Biochemist: The target is an N-acetyltransferase from Micromonosporaceae: MRVRPATVEDAAAIATVHVRTWQLTYRNQIPQVYLEQLDVTTRREQWQRRLRTRPAAVVLVLEHETAGVVGFVAAEAGEVQAIYILPAFQGRGGGRRLMSAALDALRAGGDEGATLWVLATNEPARRFYEAGGWHPDGTTRTEDFGGEPVEELRYRRRSTIAE

The starting nanobody, numbered sequentially, is: QVQLVETGGGLVQTGGSLRLSCKASGRTSDIESIGWFRQAPGKERDFVAKIDLSTGIKTYADSVKGRFTISRDNASNMVYLLMNNLKPEDTAVYYCAAGLWFLNGYTNERYFDYWGQGTQVTVSS

Computed backbone of the complex, before any changes:
């Protein structure tokens, strides 16, 4: 598997990864009605627009030799906004490669560190981030899914210095 | 290309309530989120709340959770901020903002491309 910049032609594959990993990862954390309403066609159009209109934003894909795009990372302005890998391809170092490439790109754009948000209940993701040198910085927020509040924690990590 | 107009600000006593309104007009079909920020004198502009228009997911700053509610009327392109149990520290100029960024969870003001002129909220003791 290799990491490369996304193009507009990747929008359909990114949307599929995005919707499928949300539906699986958050099954017991976000209300089922919201997960079932996720629409790959709508998400494809959103990714197409994003990739076309914000070429300076960091969007990278994890590409498998035969399965195609199996993961992605999106980052901008010192924040990792999304990182997802299809479950069948997790645990192979792809997540670490995606994150490392995103952090390198943010640092090259002038950001000396990065933040991300993770659901407080998402223990596997929290362990992944902590193993990668991320730590909670004490800031929290609430996302509301139709009256069901979900707490998120902000994590922080310094960008690697390459001098 | 997008204009945002806030209304509903004013003077209210501690413990009181206000409802702010934001009307979006112009080329609104590309807007992915609408939110509220606030700025007290001499302070940085802080995130308050946002709603993702495609999912309906709402995000709140920790300082306002349980007291403030964001909502949307799709038919009128109106977004509301209901502010309950107001405190003196809620005193600020409140700004409506709209962004083209569709990923949930982003709250930094740089992800919001369009801004209203602001409406003053003053909470007296």
């Amino acid at each position: 598997m290799r990491v490369r910049p996304a193009t507009v032609e990747d929008a359909a594959a990114i949307a599929t990864v995005h919707v499928r990993t949300w539906q699986l990862t958050y099954r017991n954390q976000i209300p089922q009605v919201y997960l079932e309403q996720l629409d790959v066609t709508t998400r494809r159009e959103q990714w197409q627009r994003r990739l076309r209109t914000r070429p300076a934003a960091v969007v990278l894909v994890l590409e498998h030799e035969t399965a195609g795009v199996v993961g992605f990372v999106a980052a901008e302005a010192g924040e990792v906004q999304a990182i997802y890998i299809l479950p069948a391809f997790q645990g192979r170092g792809g997540g670490r490669r995606l994150m490392s490439a995103a952090l390198d790109a943010l640092r090259a754009g002038g950001d000396e560190g990065a933040t991300l948000w993770v659901l407080a209940t998402n223990e596997p993701a929290r362990r992944f981030y902590e193993a990668g040198g991320w730590h909670p910085d004490g800031t929290t927020r609430t996302e509301d899914f139709g009256g069901e509040p979900v707490e998120e924690l902000r994590y922080r990590r310094r960008s690697t210095i390459a001098e | 290309q997008v204009q945002l107009v806030e209304t509903g600000g004013g003077l209210v006593q501690t413990g009181g309530s206000l409802r702010l309104s934001c009307k979006a007009s112009g080329r609104t079909s590309d807007i992915e989120s609408i939110g509220w920020f606030r700025q007290a004198p001499g302070k940085e502009r802080d995130f308050v709340a946002k709603i993702d228009l495609s999912t309906g997911i709402k995000t709140y700053a920790d300082s306002v959770k349980g007291r403030f509610t964001i909502s949307r009327d799709n038919a009128s392109n109106m977004v509301y901020l209901l502010m309950n149990n107001l405190k003196p520290e809620d005193t600020a100029v409140y700004y409506c903002a709209a962004g083209l960024w569709f990923l949930n969870g982003y709250t930094n003001e740089r992800y919001f491309d369009y801004w209203g002129q602001g409406t003053q909220v003053t909470v007296s003791s």

Structural biologist: All structures and binding effects here come from computation, not measurement.

Biochemist: The first trial changes the binder's I to F at position 57, Y to W at 111 and D to E at 113. Is predicted binding increased, decreased or unchanged?

Structural biologist: Greatly decreased. Originally, I57 in CDR2 rests against target E143 and F145, while in CDR3, Y111 hydrogen-bonds to the target's E76 backbone and D113 pairs with its R54. Larger side chains may crowd these sites, but no reliable complex emerges to show it. The starting design remains the template, the best so far.

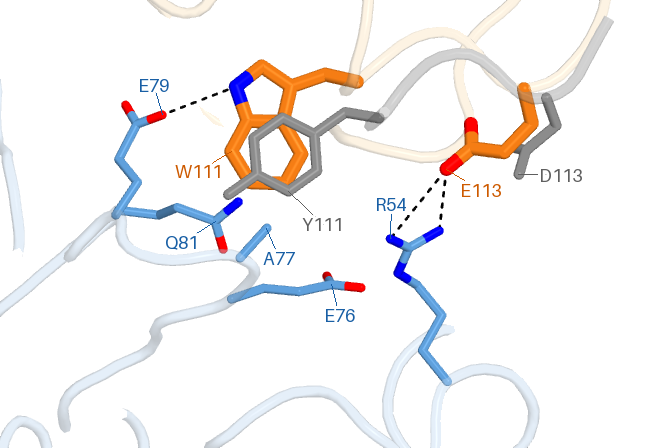
Y to W at 111 and D to E at 113 near target R54 and E76, with old side chains gray, new ones orange and target residues blue. These views use one predicted model apiece and draw its polar contacts as dashes; the description keeps to bonds found in a majority of the models.

Biochemist: How do S to R at position 54, I to K at 57 and Y to K at 111 affect recognition?

Structural biologist: Predicted recognition suffers badly, with no dependable placement. Binder S54, in CDR2, hydrogen-bonds to target Q46 in the template. Long, positive side chains may suit neither that site nor the packing at 57.

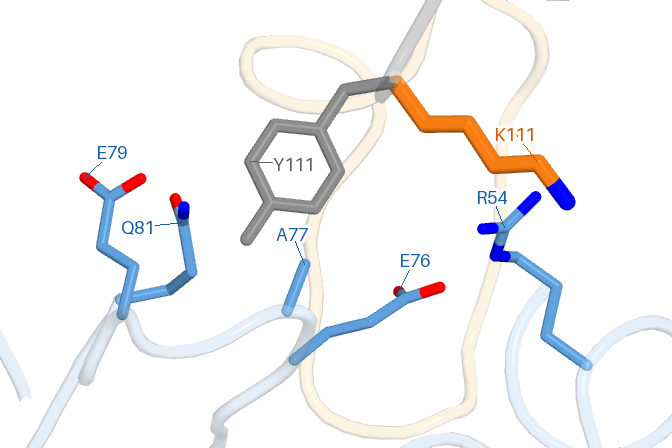
Y to K at 111, overlaid on the template's pose near target E76 and A77.

Biochemist: Should I expect S to A at position 54, T to D at 55, L to A at 103 and Y to K at 111 to leave binding intact?

Structural biologist: No, it is predicted to worsen sharply, and the docking is uncertain. Alanine lacks the hydroxyl that bonds to target Q46, and the bulk with which CDR3's L103 meets target W47 and Q81. Either loss could matter.

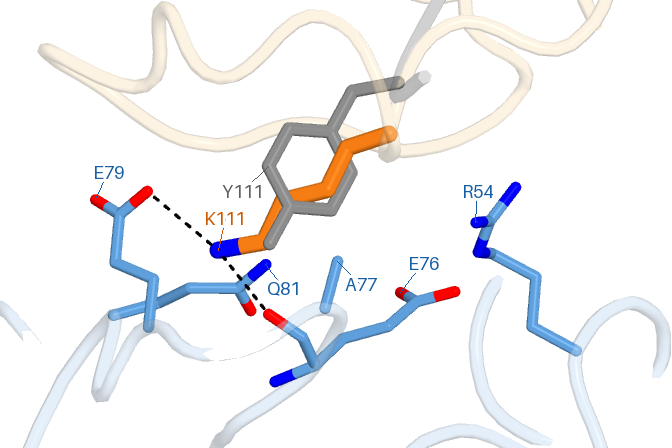
Y to K at 111 near target R54, E76 and A77.

Biochemist: Are I to V at position 57, T to I at 59, Y to R at 106 and R to G at 110 affinity-enhancing or reducing?

Structural biologist: Expected to be strongly reducing. In the template, T59 lies against target R141 and E143, Y106 against Q81, and R110 bonds to the A77 backbone. Without a credible pose, I can't assign blame.

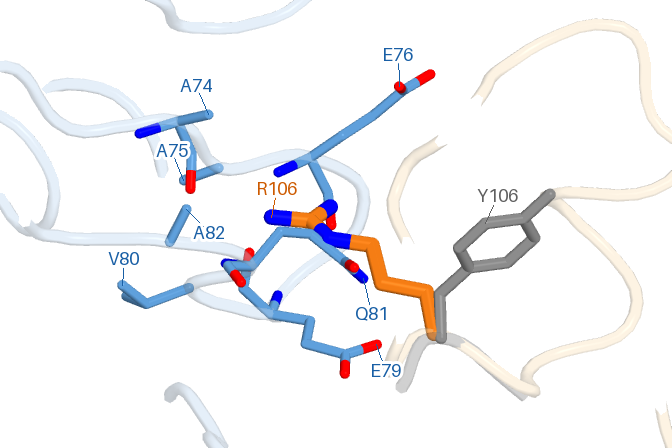
Y to R at 106, overlaid on the template's pose near target E79 and Q81.

Biochemist: How would you classify I to V at position 57, L to I at 103 and Y to L at 111?

Structural biologist: Predicted binding is greatly increased. V57 keeps target E143 and F145 and adds Y34, while I103 retains W47 and Q81. L111 gives up the hydrogen bond but nestles against target E76 and A77, and binder T107 and N108 gain bonds to target R141 and A77. Compact hydrophobic side chains may seat the loops better, though none earns individual credit. This becomes the template.

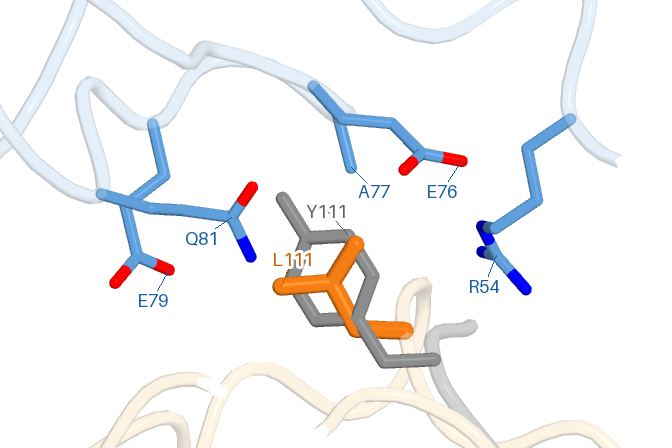
Y to L at 111 beside target E76 and A77.

Biochemist: Help me understand W to T at position 101, N to E at 104, G to S at 105 and R to K at 110.

Structural biologist: Predicted recognition improves. N104 only brushes the target, whereas E104 hydrogen-bonds to its H18 and Y34, lies against W22 and forms a salt bridge with R43. S105 keeps the backbone bond to target R141 and adds a bond to E143. T101 retains target R50 and swaps Q81 for R54. K110 trades target A77 and a salt bridge with D111 for a backbone bond to R54. The glutamate's polar network plausibly helps, but it isn't tested alone. All these changes enter the template.

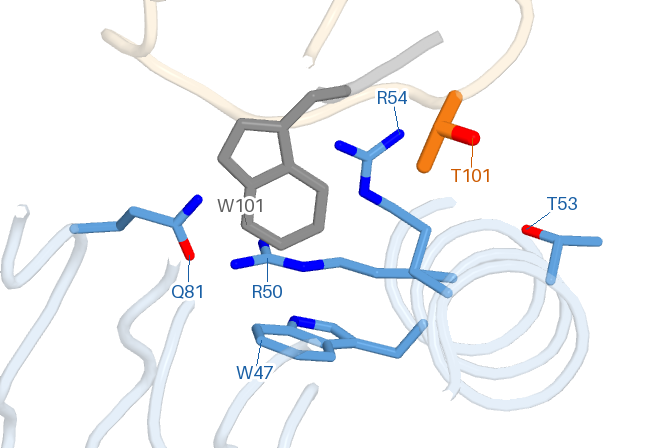
W to T at 101 near target R50, R54 and Q81.

Biochemist: Do K to Y at position 58, S to N at 105, Y to F at 106 and T to G at 107 leave binding intact?

Structural biologist: They are predicted to weaken it greatly. Y58 preserves the backbone pairing with target D144, but N105 leaves E143 for W117 and R141. F106 loses the tyrosine's contacts with target E79 and Q81, polar neighbours that may prefer a hydroxyl. Binder E104 also loses target Y34. The template stands.

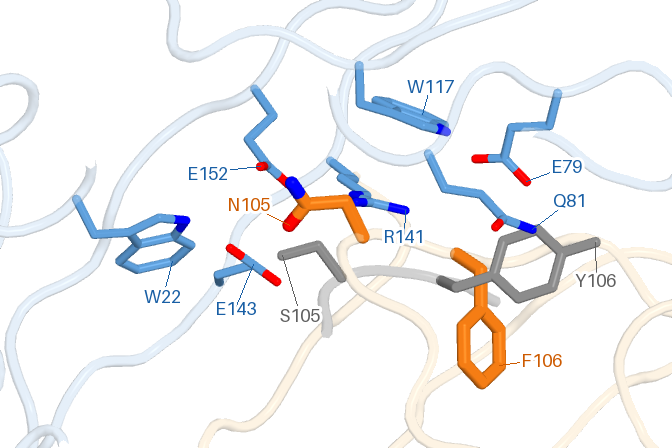
S to N at 105 and Y to F at 106 near target E79, Q81, R141 and E143.

Biochemist: Would T to Q at position 59, L to Y at 100, S to Y at 105 and L to R at 111 enhance or reduce affinity?

Structural biologist: I expect a large reduction. Template L100 bonds through its backbone to target R49, and little S105 sits against R141 and E143. Tyrosines may not fit, though no trustworthy structure confirms that.

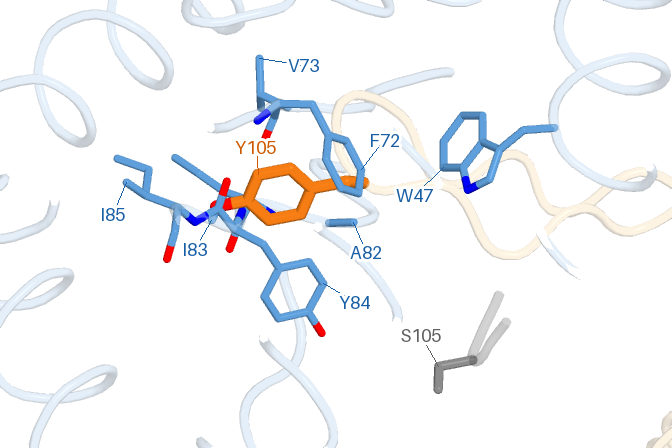
S to Y at 105, overlaid on the template's pose near target W47, A82 and Y84.

Biochemist: Classify L to V at position 100, I to S at 103 and Y to L at 106.

Structural biologist: Predicted binding is decreased. V100 loses the backbone bond to target R49. S103 bonds to target Q81 but abandons R50 and R54, whose long side chains offer the template's isoleucine a packing surface. L106 makes no lasting contact, and binder E104 loses target Y34 and R43, so the smaller residues may loosen CDR3.

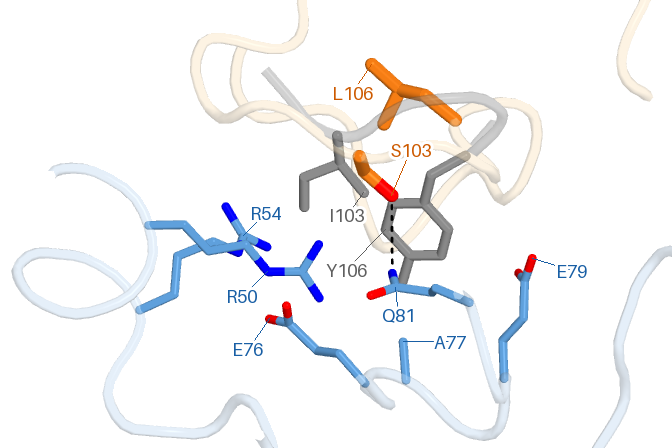
I to S at 103 and Y to L at 106 near target R50, R54, E79 and Q81.

Biochemist: I wonder how recognition responds to S to Y at position 54, T to R at 55, F to L at 102 and N to L at 108.

Structural biologist: It suffers greatly in the prediction, and the binder shifts. Y54 leaves target Q46 for D39 and T42. R55 skims several residues where threonine sat against target Y34, and L102 keeps target R43 but loses Q46. The extra bulk in CDR2 may displace the binder.

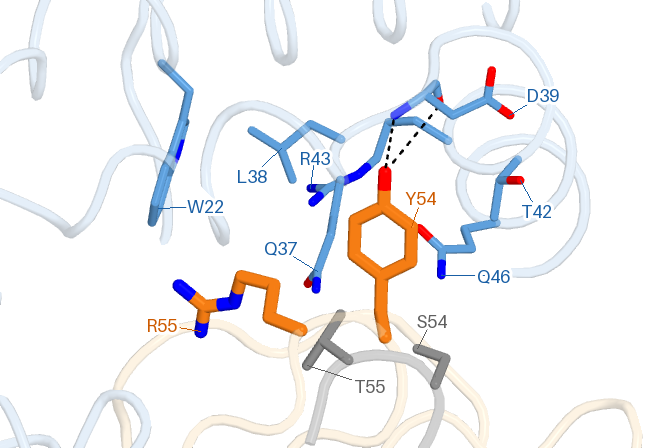
T to R at 55 and S to Y at 54 near target D39, T42 and Q46.

Biochemist: Should binding survive T to A at position 55, I to Q at 103 and E to V at 104 unchanged?

Structural biologist: No, it is predicted to be much weaker. A55 still meets target Y34, but Q103 lets go of R50 and R54. V104 only grazes the target, and its hydrocarbon side chain cannot replace glutamate's hydrogen bonds or salt bridge.

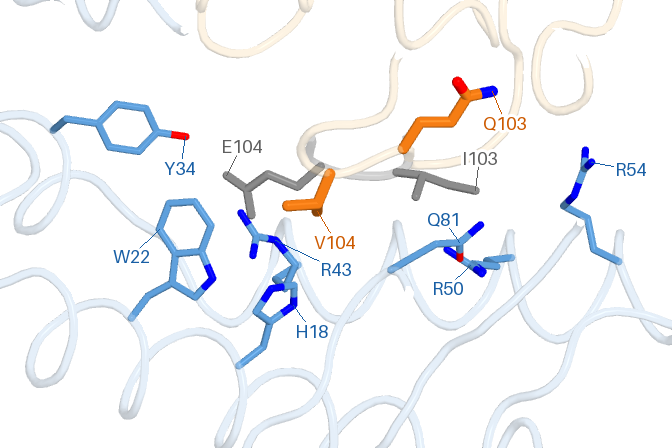
E to V at 104 and I to Q at 103 near target H18, R43, R50 and R54.

Biochemist: Are S to T at position 54, K to R at 58, E to D at 104 and Y to M at 106 enhancing or reducing?

Structural biologist: Expected to be strongly reducing, however conservative they look. T54 loses the bond to target Q46, and M106 keeps Q81 but not E79. D104 bonds only to target H18. Aspartate has the same charge but is a carbon shorter, perhaps too short for target Y34 and R43.

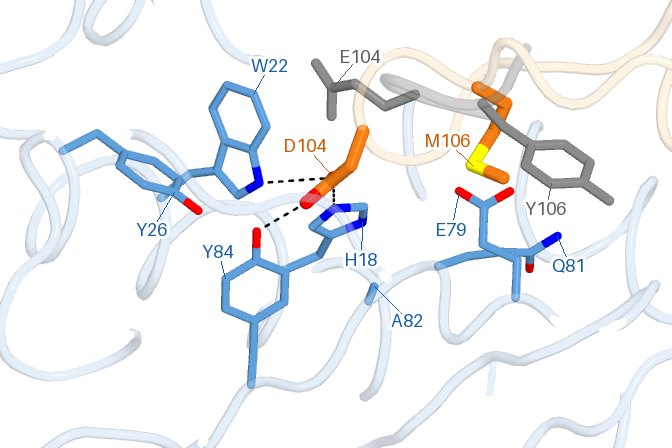
E to D at 104 and Y to M at 106 near target H18, W22, E79 and Q81.

Biochemist: Is binding increased, decreased or unchanged by K to T at position 58, F to D at 102, E to Y at 104 and Y to D at 106?

Structural biologist: Decreased in the prediction, with a shifted pose. Y104 lies among target H18, W47, R50 and Q81, and D106 forms a salt bridge with R50. These gains apparently don't repay the loss of glutamate's network and of F102's packing against target R43 and Q46.

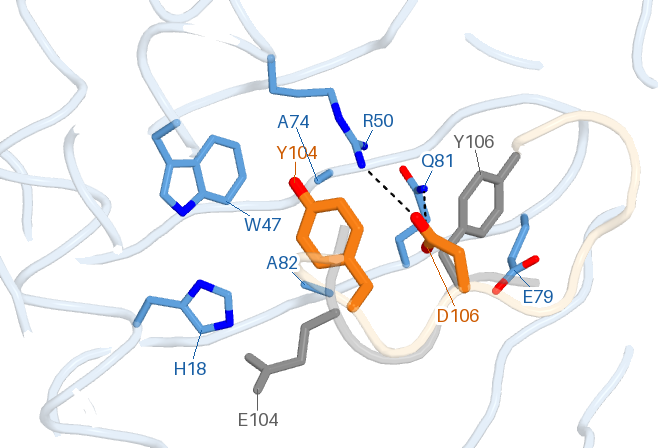
E to Y at 104 and Y to D at 106 near target H18, W47, R50 and Q81.

Biochemist: What happens to recognition with D to S at position 30, S to I at 54, T to R at 59 and T to S at 101?

Structural biologist: It is predicted to suffer severely, without a convincing complex. Isoleucine can't supply serine's bond to target Q46, and arginine at 59 might be repelled by target R141. Both explanations are tentative.

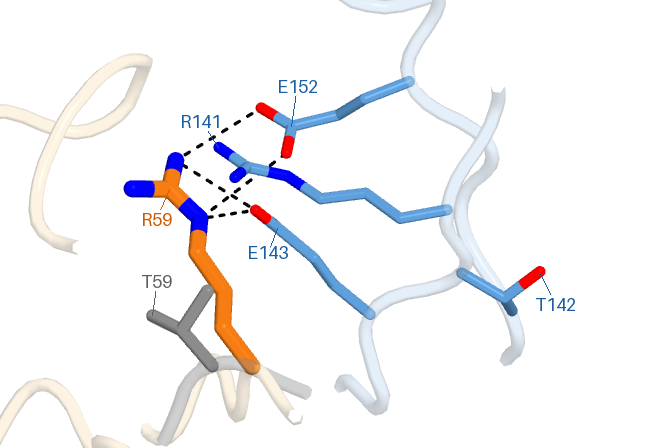
T to R at 59 near target R141 and E143.

Biochemist: Do T to D at position 55, K to R at 58, I to S at 103 and E to D at 104 preserve binding or change it?

Structural biologist: They change it for the worse, as modelled. D55 gains a hydrogen bond to target Y34, and R58 a salt bridge with D144. However, S103 gives up the packing on target R50 and R54, and D104 bonds to H18 and W22 but again misses Y34 and R43. The CDR2 gains seem unable to offset the CDR3 losses.

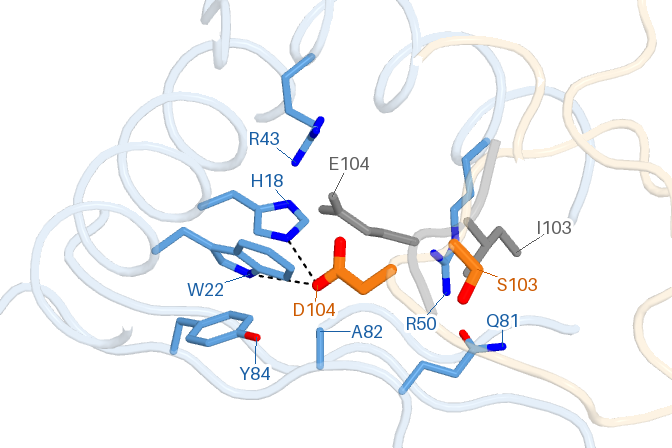
E to D at 104 and I to S at 103 near target H18, W22, R43 and R50.

Biochemist: Are T to S at position 55, L to I at 100 and E to S at 104 affinity-enhancing or reducing?

Structural biologist: Expected to be reducing. S55 slips from target Y34, I100 loses the backbone bond to R49, and S104, short and uncharged, makes no persistent contact. The template stays.

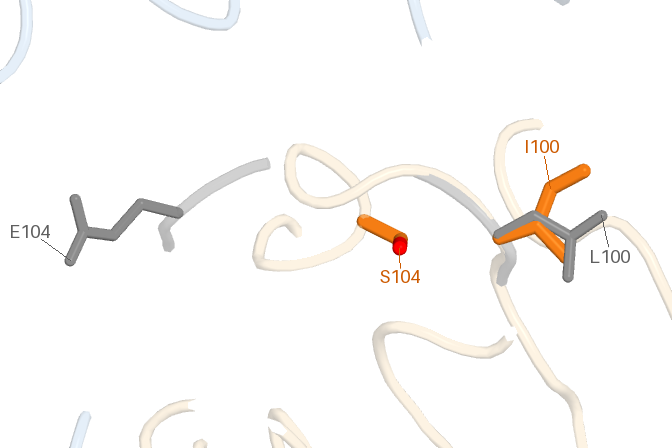
E to S at 104 and L to I at 100, with the template overlaid on the new pose and no target residue close enough to draw.

Biochemist: Which design is best overall?

Structural biologist: The template from trial 6, with a confident modelled interface and far better predicted binding than the start. It carries V57, T101, I103, E104, S105, K110 and L111: QVQLVETGGGLVQTGGSLRLSCKASGRTSDIESIGWFRQAPGKERDFVAKIDLSTGVKTYADSVKGRFTISRDNASNMVYLLMNNLKPEDTAVYYCAAGLTFIESYTNEKLFDYWGQGTQVTVSS

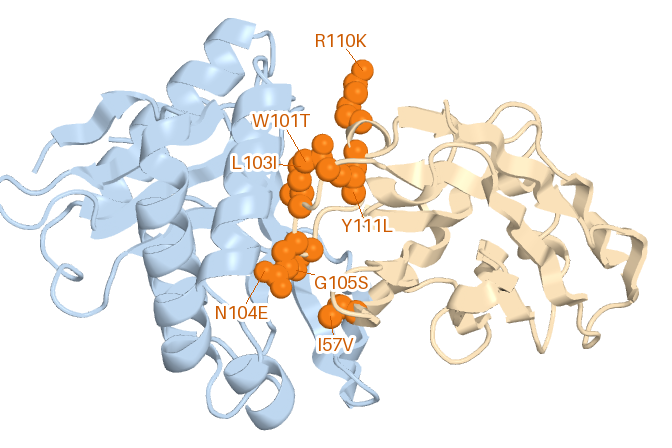
The final complex, with the target pale blue, the binder pale orange and side chains that differ from the start as orange spheres.

Biochemist: What does this target want from a binder?

Structural biologist: Changes come in groups, so individual preferences are inferences. In CDR3, the predictions favor glutamate at 104, long enough to reach target H18, W22, Y34 and R43. Around it, they favor L100 beside target R49, T101 and hydrophobic I103 against R50 and R54, aromatic F102 against R43 and Q46, small polar S105 at R141 and E143, and Y106 against E79 and Q81.

In CDR2, they favor compact side chains: S54 bonding to target Q46, T55 and V57 against Y34, and T59 against R141 and E143. The backbones of binder 58 and 60 pair with target D144 and T142.

They argue against bulk at 54, 59 or 105, polar replacements at 103, and shortening or neutralizing 104. New salt bridges elsewhere do not appear to make up for disturbing that CDR3 arrangement.